Editing a nanobody against an archaeal DUF1284 protein

The target is a DUF1284 domain-containing protein from Candidatus Bathyarchaeota archaeon.

Target sequence: MATLKLTNARRARLKAEVSSLRLRGHHLICLNFLKEAFGPRFTELLEDMRKRALSGEEIEVIEGPDEICYACPFFRAGRCLYEEEVADMDRSALEILGLRVGDKVLMEHVRAVLRQKPEELRDFCSDCEFLSTCQPEVEKFLGT

Starting nanobody, numbered sequentially along the chain: EVQLVESGGGLVQAGGSLRLSCVASGINISGKMMAWYRQPPGNERDWVATIFKDPGVYADSVKGRFTVSRDNAKNTLYLQMNSLEPEDTATYYCWDTRNDIWGQGTLVTVSS

The predicted pose of the binder on its target:
Amino acid sequence: MATLKLTNARRARLKAEVSSLRLRGHHLICLNFLKEAFGPRFTELLEDMRKRALSGEEIEVIEGPDEICYACPFFRAGRCLYEEEVADMDRSALEILGLRVGDKVLMEHVRAVLRQKPEELRDFCSDCEFLSTCQPEVEKFLGT
Amino acid sequence: EVQLVESGGGLVQAGGSLRLSCVASGINISGKMMAWYRQPPGNERDWVATIFKDPGVYADSVKGRFTVSRDNAKNTLYLQMNSLEPEDTATYYCWDTRNDIWGQGTLVTVSS
């Protein structure tokens, strides 16, 4: 009883300390394709988070800023300078993926959905200011 | 044909100021994400500043000294560089992030 109790409490604390990825809608898509931006510090964060996601770490879909946002140069005073625009991108991404805020998902599932929706993925990226950076990676991903 | 043409580079003493211009043709830069990069001699290009709408955002090495802005009527991007240091010596390029269009660059040399 006491040993099991301590083991469970220790396990719960360790699980909480090994945080799940928490991503807003458009980052579920864009993390796969945006290889670099804003210099090496931000680029290294993207690489590290992409590796965690692709290794099978569970992702919680959230509303509002995530860890990528907190490191982004456009994040100021507790919000994105362009929050309205990126919130629209979040809604579009979640619609494409068939996901809702609060869902738990693996990146492998997100990628499988995107492979089944190539036109929607291309349209999602077509108006983005990072198009030239992401488009080659999107086309490689789609096998084109 | 789409072109970005930088100008305003030159030789300046440490502590001095320069304003770089990037004139765009064939595209409208209003409301678009535009960036400044620099390439120090013998090194790779480093990010300097980006402007989408307002305000601009900056690399740590230039924050507080450099200001990116644009004049939509002139279709021109600017980089105001104050308190220049020898480490700011580089060829400066403007970049249209969406279309992957770079200017030819303008050389800035900061002497001590």

All structures and effects on binding described here are computed, and none has been tested by experiment.

Step 1 changes the nanobody's Arg98, in CDR3, to Trp, and the result is a large predicted loss. The arginine packs against target Asp127, Glu129 and Leu131 and hydrogen-bonds to the backbone of Ser126 and Cys128, while its own backbone pairs with that of Glu129 and Ser132. With tryptophan, no reliable binding pose emerges. A bulky, uncharged ring probably suits this acidic loop less well than a flexible, positive chain. The starting design remains the template, the best design so far, on which the next edit is made.

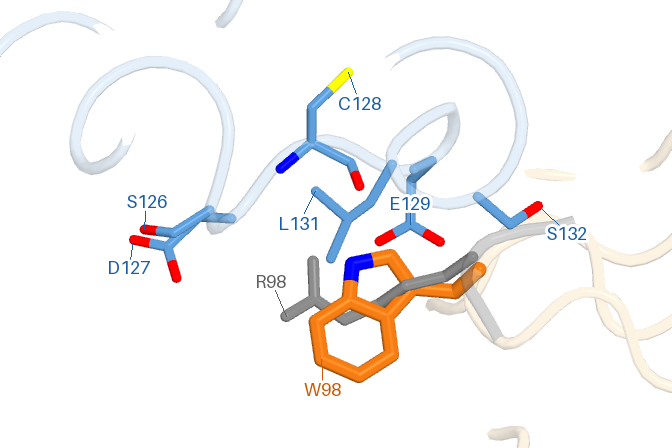
Arg98 to Trp, laid onto the earlier pose beside target residues Ser126 to Glu129, Leu131 and Ser132, with the old side chain gray, the new one orange and the target blue. Throughout, dashed lines are the polar contacts of just the one model drawn; the text counts only contacts that most of the models share.

Step 2, Arg98 to Lys, is expected to enhance affinity. Lysine gives up the hydrogen bonds to target Ser126 and Cys128 but keeps the packing and the backbone pairing. Those two bonds thus appear dispensable when a slender, positive side chain remains, although the contacts do not show why lysine does better. Lys98 enters the template.

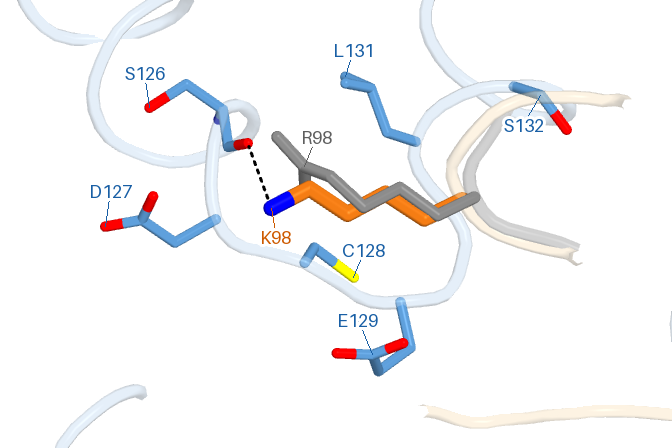
Arg98 to Lys, with target Ser126 to Glu129, Leu131 and Ser132.

In step 3, Gly56 to Glu in CDR2 gives a far poorer predicted binder. The glycine only grazes target Arg76, and an acidic replacement might seem a natural partner for that arginine, yet the variant cannot be placed on the target with confidence. The loop may need a backbone shape that glycine adopts easily, or may lack room for a side chain. Gly56 stays.

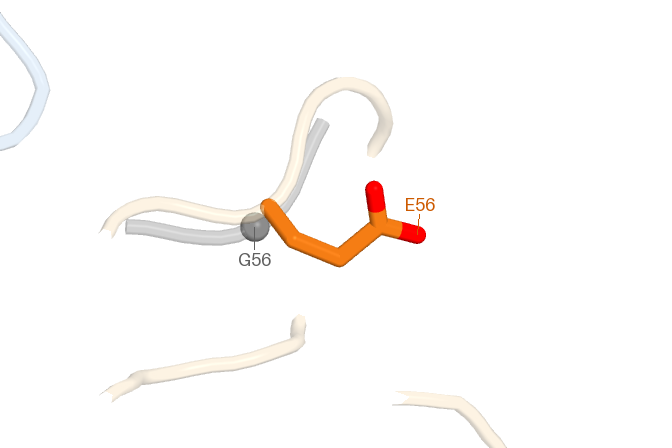
Gly56 to Glu, with no target residue near enough to draw.

Step 4 takes Phe52, also in CDR2, to Tyr, and the variant is predicted to bind more tightly. The phenylalanine lies against target Phe74, Tyr82 and Glu129. Tyrosine keeps the last two contacts, loses the first, and both packs against and hydrogen-bonds to Glu85. Its hydroxyl group likely accounts for the gain, giving the helical glutamate a partner while preserving the aromatic ring. Tyr52 is carried forward.

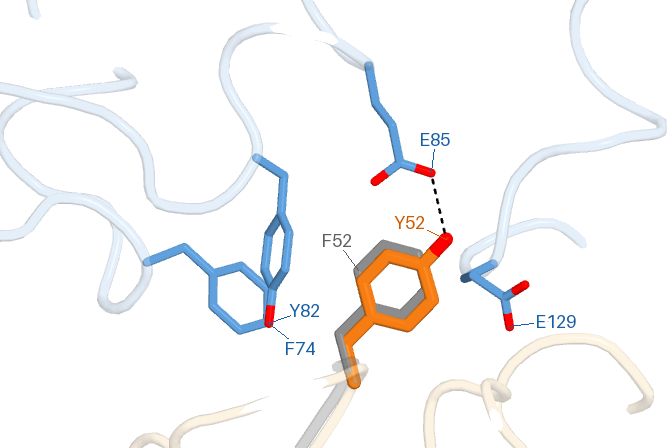
Phe52 to Tyr, with target Phe74, Tyr82, Glu85 and Glu129.

Step 5, Thr97 to Val in CDR3, leaves predicted affinity about the same. Valine resembles threonine in shape but has no hydroxyl, so the hydrogen bond to the backbone of target Glu129 disappears. It packs against Phe130 instead, and its backbone still bonds to Ser132. The nonpolar contact seems to offset the polar one, and the template keeps Thr97.

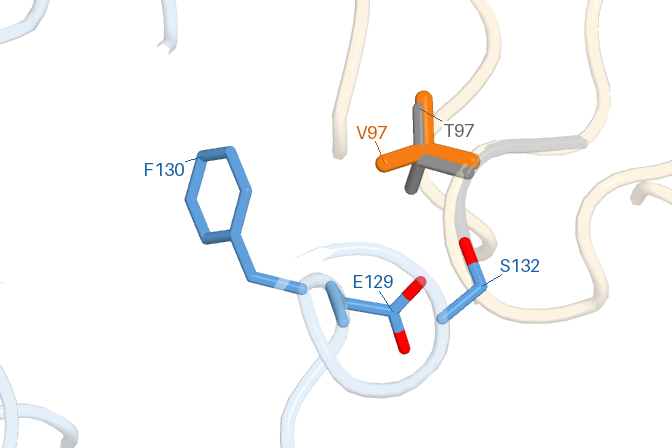
Thr97 to Val, with target Glu129, Phe130 and Ser132.

Step 6 changes Gly56 to Asp and is expected to reduce affinity sharply. In the current template the glycine backbone hydrogen-bonds to target Arg76, whereas aspartate makes only glancing contact. The nanobody's Thr50 loses target Phe38, and its Tyr52 loses the bond to Glu85. New contacts from nanobody Tyr37 to target Glu36 and Ala37 suggest a shifted pose. Both acidic edits fit a need for glycine's flexibility or small size, though their charge could also be responsible. The edit is dropped.

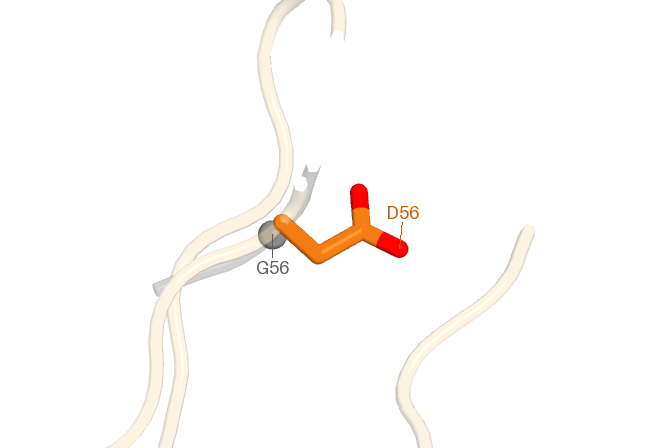
Gly56 to Asp, with no target residue within drawing range.

Step 7, Val57 to Gln in CDR2, brings a large predicted loss. Valine rests on target Pro73 and Phe74, a nonpolar patch suited to a short, branched hydrocarbon. The longer, polar glutamine leaves that patch and touches Tyr82. Again the nanobody's Thr50 parts from target Phe38 and its Tyr52 no longer bonds to Glu85, so Val57 probably helps seat the whole loop. It is retained.

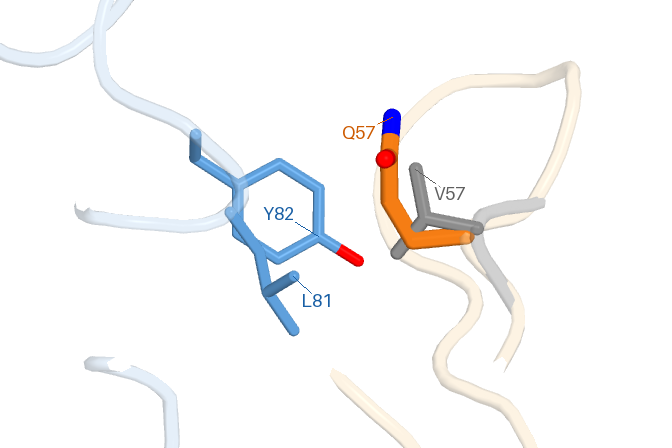
Val57 to Gln, with the old binder laid onto the new pose near target Leu81 and Tyr82.

With step 8, Tyr52 to Thr, the nanobody is predicted to bind much more weakly. Threonine still touches target Tyr82 but reaches neither Glu85 nor Glu129, and in CDR3 the backbone of Lys98 loses its bond to target Ser132. A hydroxyl alone appears insufficient: the ring probably supplies both the packing surface and the reach to Glu85. The template keeps Tyr52.

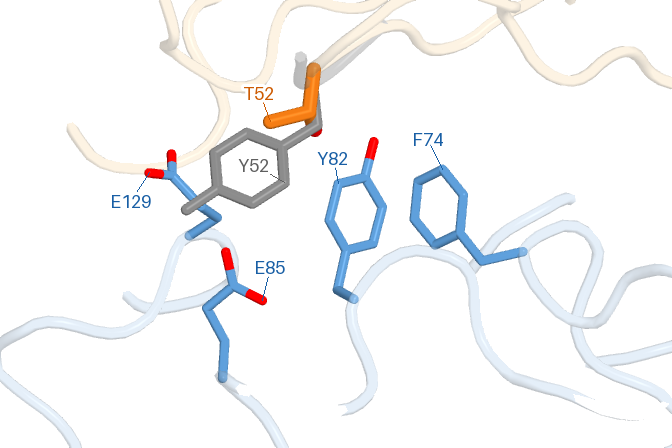
Tyr52 to Thr, with target Phe74, Tyr82, Glu85 and Glu129.

Step 9 replaces Pro55 in CDR2 with Val, for a predicted gain. Proline touches only target Leu81, while valine touches both Leu81 and Phe74. Other contacts rearrange as well. The nanobody's Tyr52 gains packing on target Phe74 and a backbone hydrogen bond to Tyr82, as its Lys53 loses such a bond. Its Met33 and Trp47 lose contact with target Phe74 and Pro73, respectively. The benefit may come from covering Phe74, from freeing the backbone of the proline ring, or from both. Val55 joins the template.

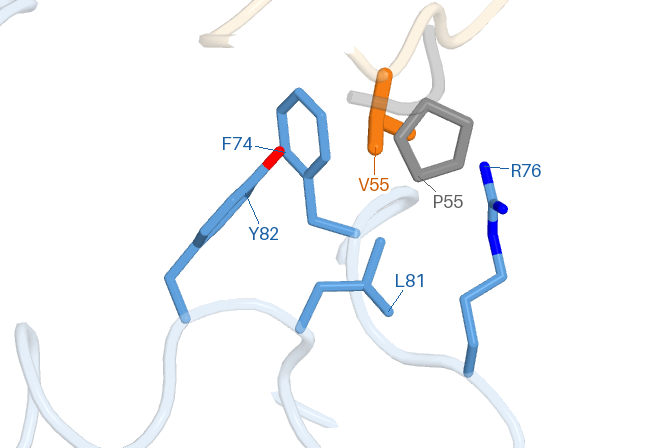
Pro55 to Val, with target Phe74, Arg76, Leu81 and Tyr82.

In step 10, Asp100 to Gly in CDR3 makes little predicted difference. Aspartate packs against target Ser132, and glycine forms a backbone hydrogen bond to it instead. Nearby, the nanobody's Thr97 trades its bond to the backbone of target Glu129 for packing on Glu129 and Phe130. These exchanges seem to balance, and Asp100 stays.

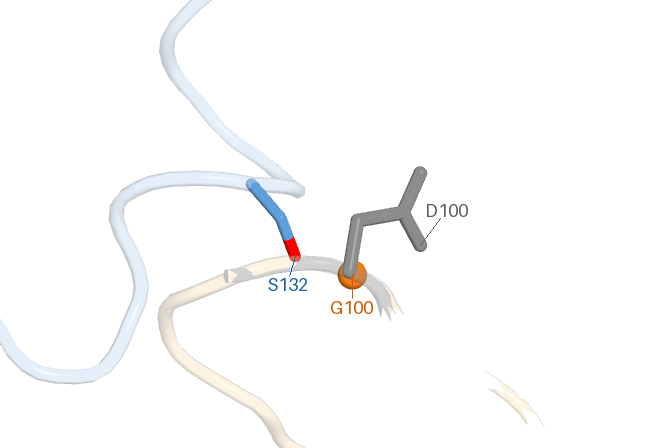
Asp100 to Gly, with target Ser132.

Step 11, Asp100 to Ser, yields a poorer predicted binder. Like glycine, serine replaces the packing on target Ser132 with a backbone hydrogen bond, but here Thr97 of the nanobody gains no packing. The contacts give no firm explanation, and loss of the negative charge cannot be the whole reason, since glycine lacks it too. The template is unchanged.

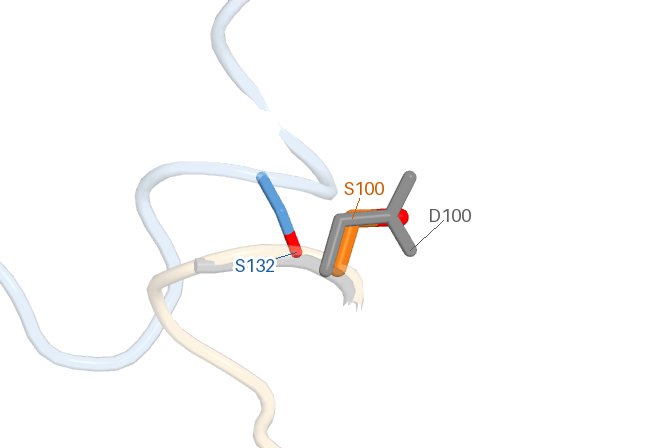
Asp100 to Ser, with target Ser132.

Step 12 changes Val55 to Asn, with essentially no effect on predicted affinity. Asparagine keeps the contacts with target Phe74 and Leu81 and adds both packing and a hydrogen bond to Tyr82. An extra hydrogen bond need not help, perhaps because a polar group must shed water to form it. Val55 remains.

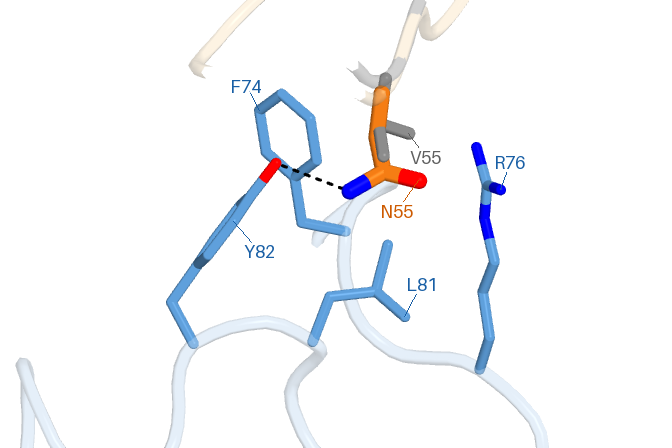
Val55 to Asn, with target Phe74, Arg76, Leu81 and Tyr82.

Step 13, Val55 to Trp, is expected to bind about as well as the template. The large ring covers target Phe74 and Leu81 and extends to Tyr82. Three very different side chains thus fare alike, which suggests that the gain over proline comes from something they share, such as contact with Phe74 or a freer backbone. Valine is kept.

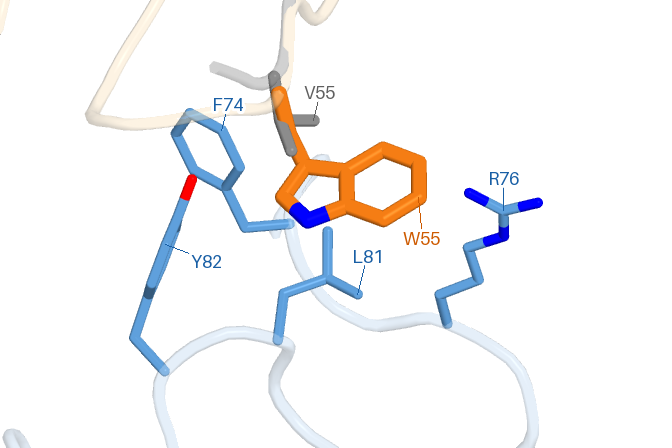
Val55 to Trp, with target Phe74, Arg76, Leu81 and Tyr82.

Step 14 takes Asn99 in CDR3 to Pro, and predicted affinity falls steeply. The asparagine only brushes target Ser132, and proline makes no consistent contact. The larger change is next door, where the nanobody's Lys98 loses both backbone hydrogen bonds, to target Glu129 and Ser132. Proline restricts the backbone and probably pulls its neighbor out of the geometry needed for pairing. Asn99 stays.

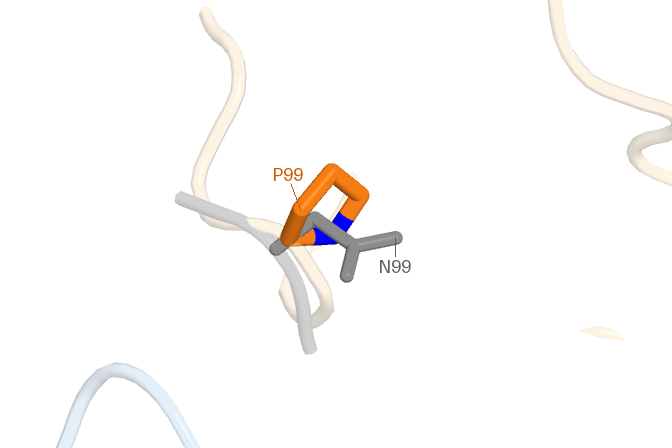
Asn99 to Pro, with no target residue close enough to show.

Step 15 applies Thr97 to Val to the template that now carries Val55, and predicted binding is again about level. As before, the hydrogen bond to the backbone of target Glu129 gives way to packing on Phe130, while the bond to Ser132 persists. The trade appears even in both settings, and Thr97 is retained.

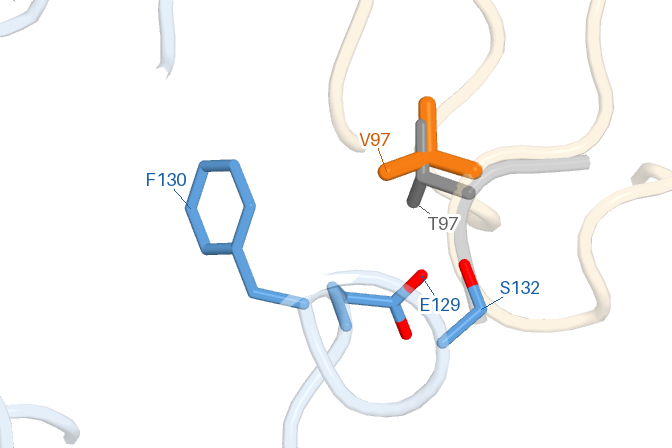
Thr97 to Val, with target Glu129, Phe130 and Ser132.

The best design overall carries Phe52 to Tyr, Pro55 to Val and Arg98 to Lys. Its interface is modeled with confidence, and it is predicted to bind much more tightly than the starting nanobody.

Final sequence: EVQLVESGGGLVQAGGSLRLSCVASGINISGKMMAWYRQPPGNERDWVATIYKDVGVYADSVKGRFTVSRDNAKNTLYLQMNSLEPEDTATYYCWDTKNDIWGQGTLVTVSS

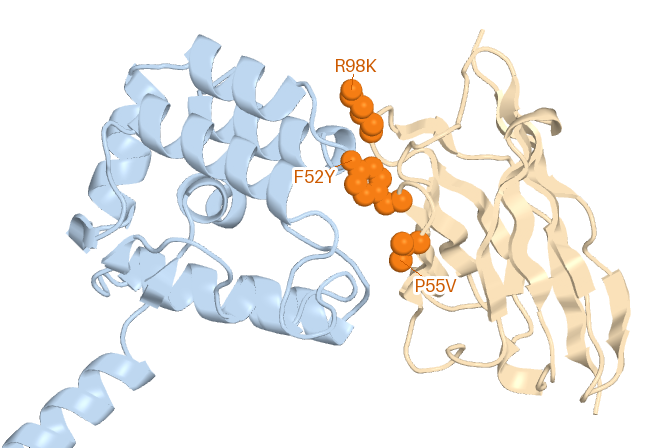
The final complex, with the target pale blue, the nanobody pale orange and the side chains that differ from the start as orange spheres.

The predictions favor a binder that holds two main regions of this target. In CDR2, position 52 does best with tyrosine, which packs among target Phe74, Tyr82 and Glu129 and bonds to Glu85, the glutamate that also forms a salt bridge with nanobody Lys53. Position 57 favors a compact nonpolar side chain against target Phe38, Pro73 and Phe74. Position 55 accepts valine, asparagine or tryptophan over target Phe74 and Leu81, and position 56 is best left as glycine.

In CDR3, the predictions favor lysine at 98, lying along target Asp127, Glu129 and Leu131 with its backbone paired to Glu129 and Ser132. Position 97 takes threonine or valine, and position 100 aspartate or glycine. Supporting contacts, from positions not edited here, link nanobody Met33 to target Glu129 and Phe130, Trp47 and Thr50 to target Phe38, and Asp60 to target Arg41.

The largest predicted losses come from threonine at 52, an acidic residue at 56, glutamine at 57, tryptophan at 98 and proline at 99. Proline at 55 and serine at 100 are also disfavored, though less strongly.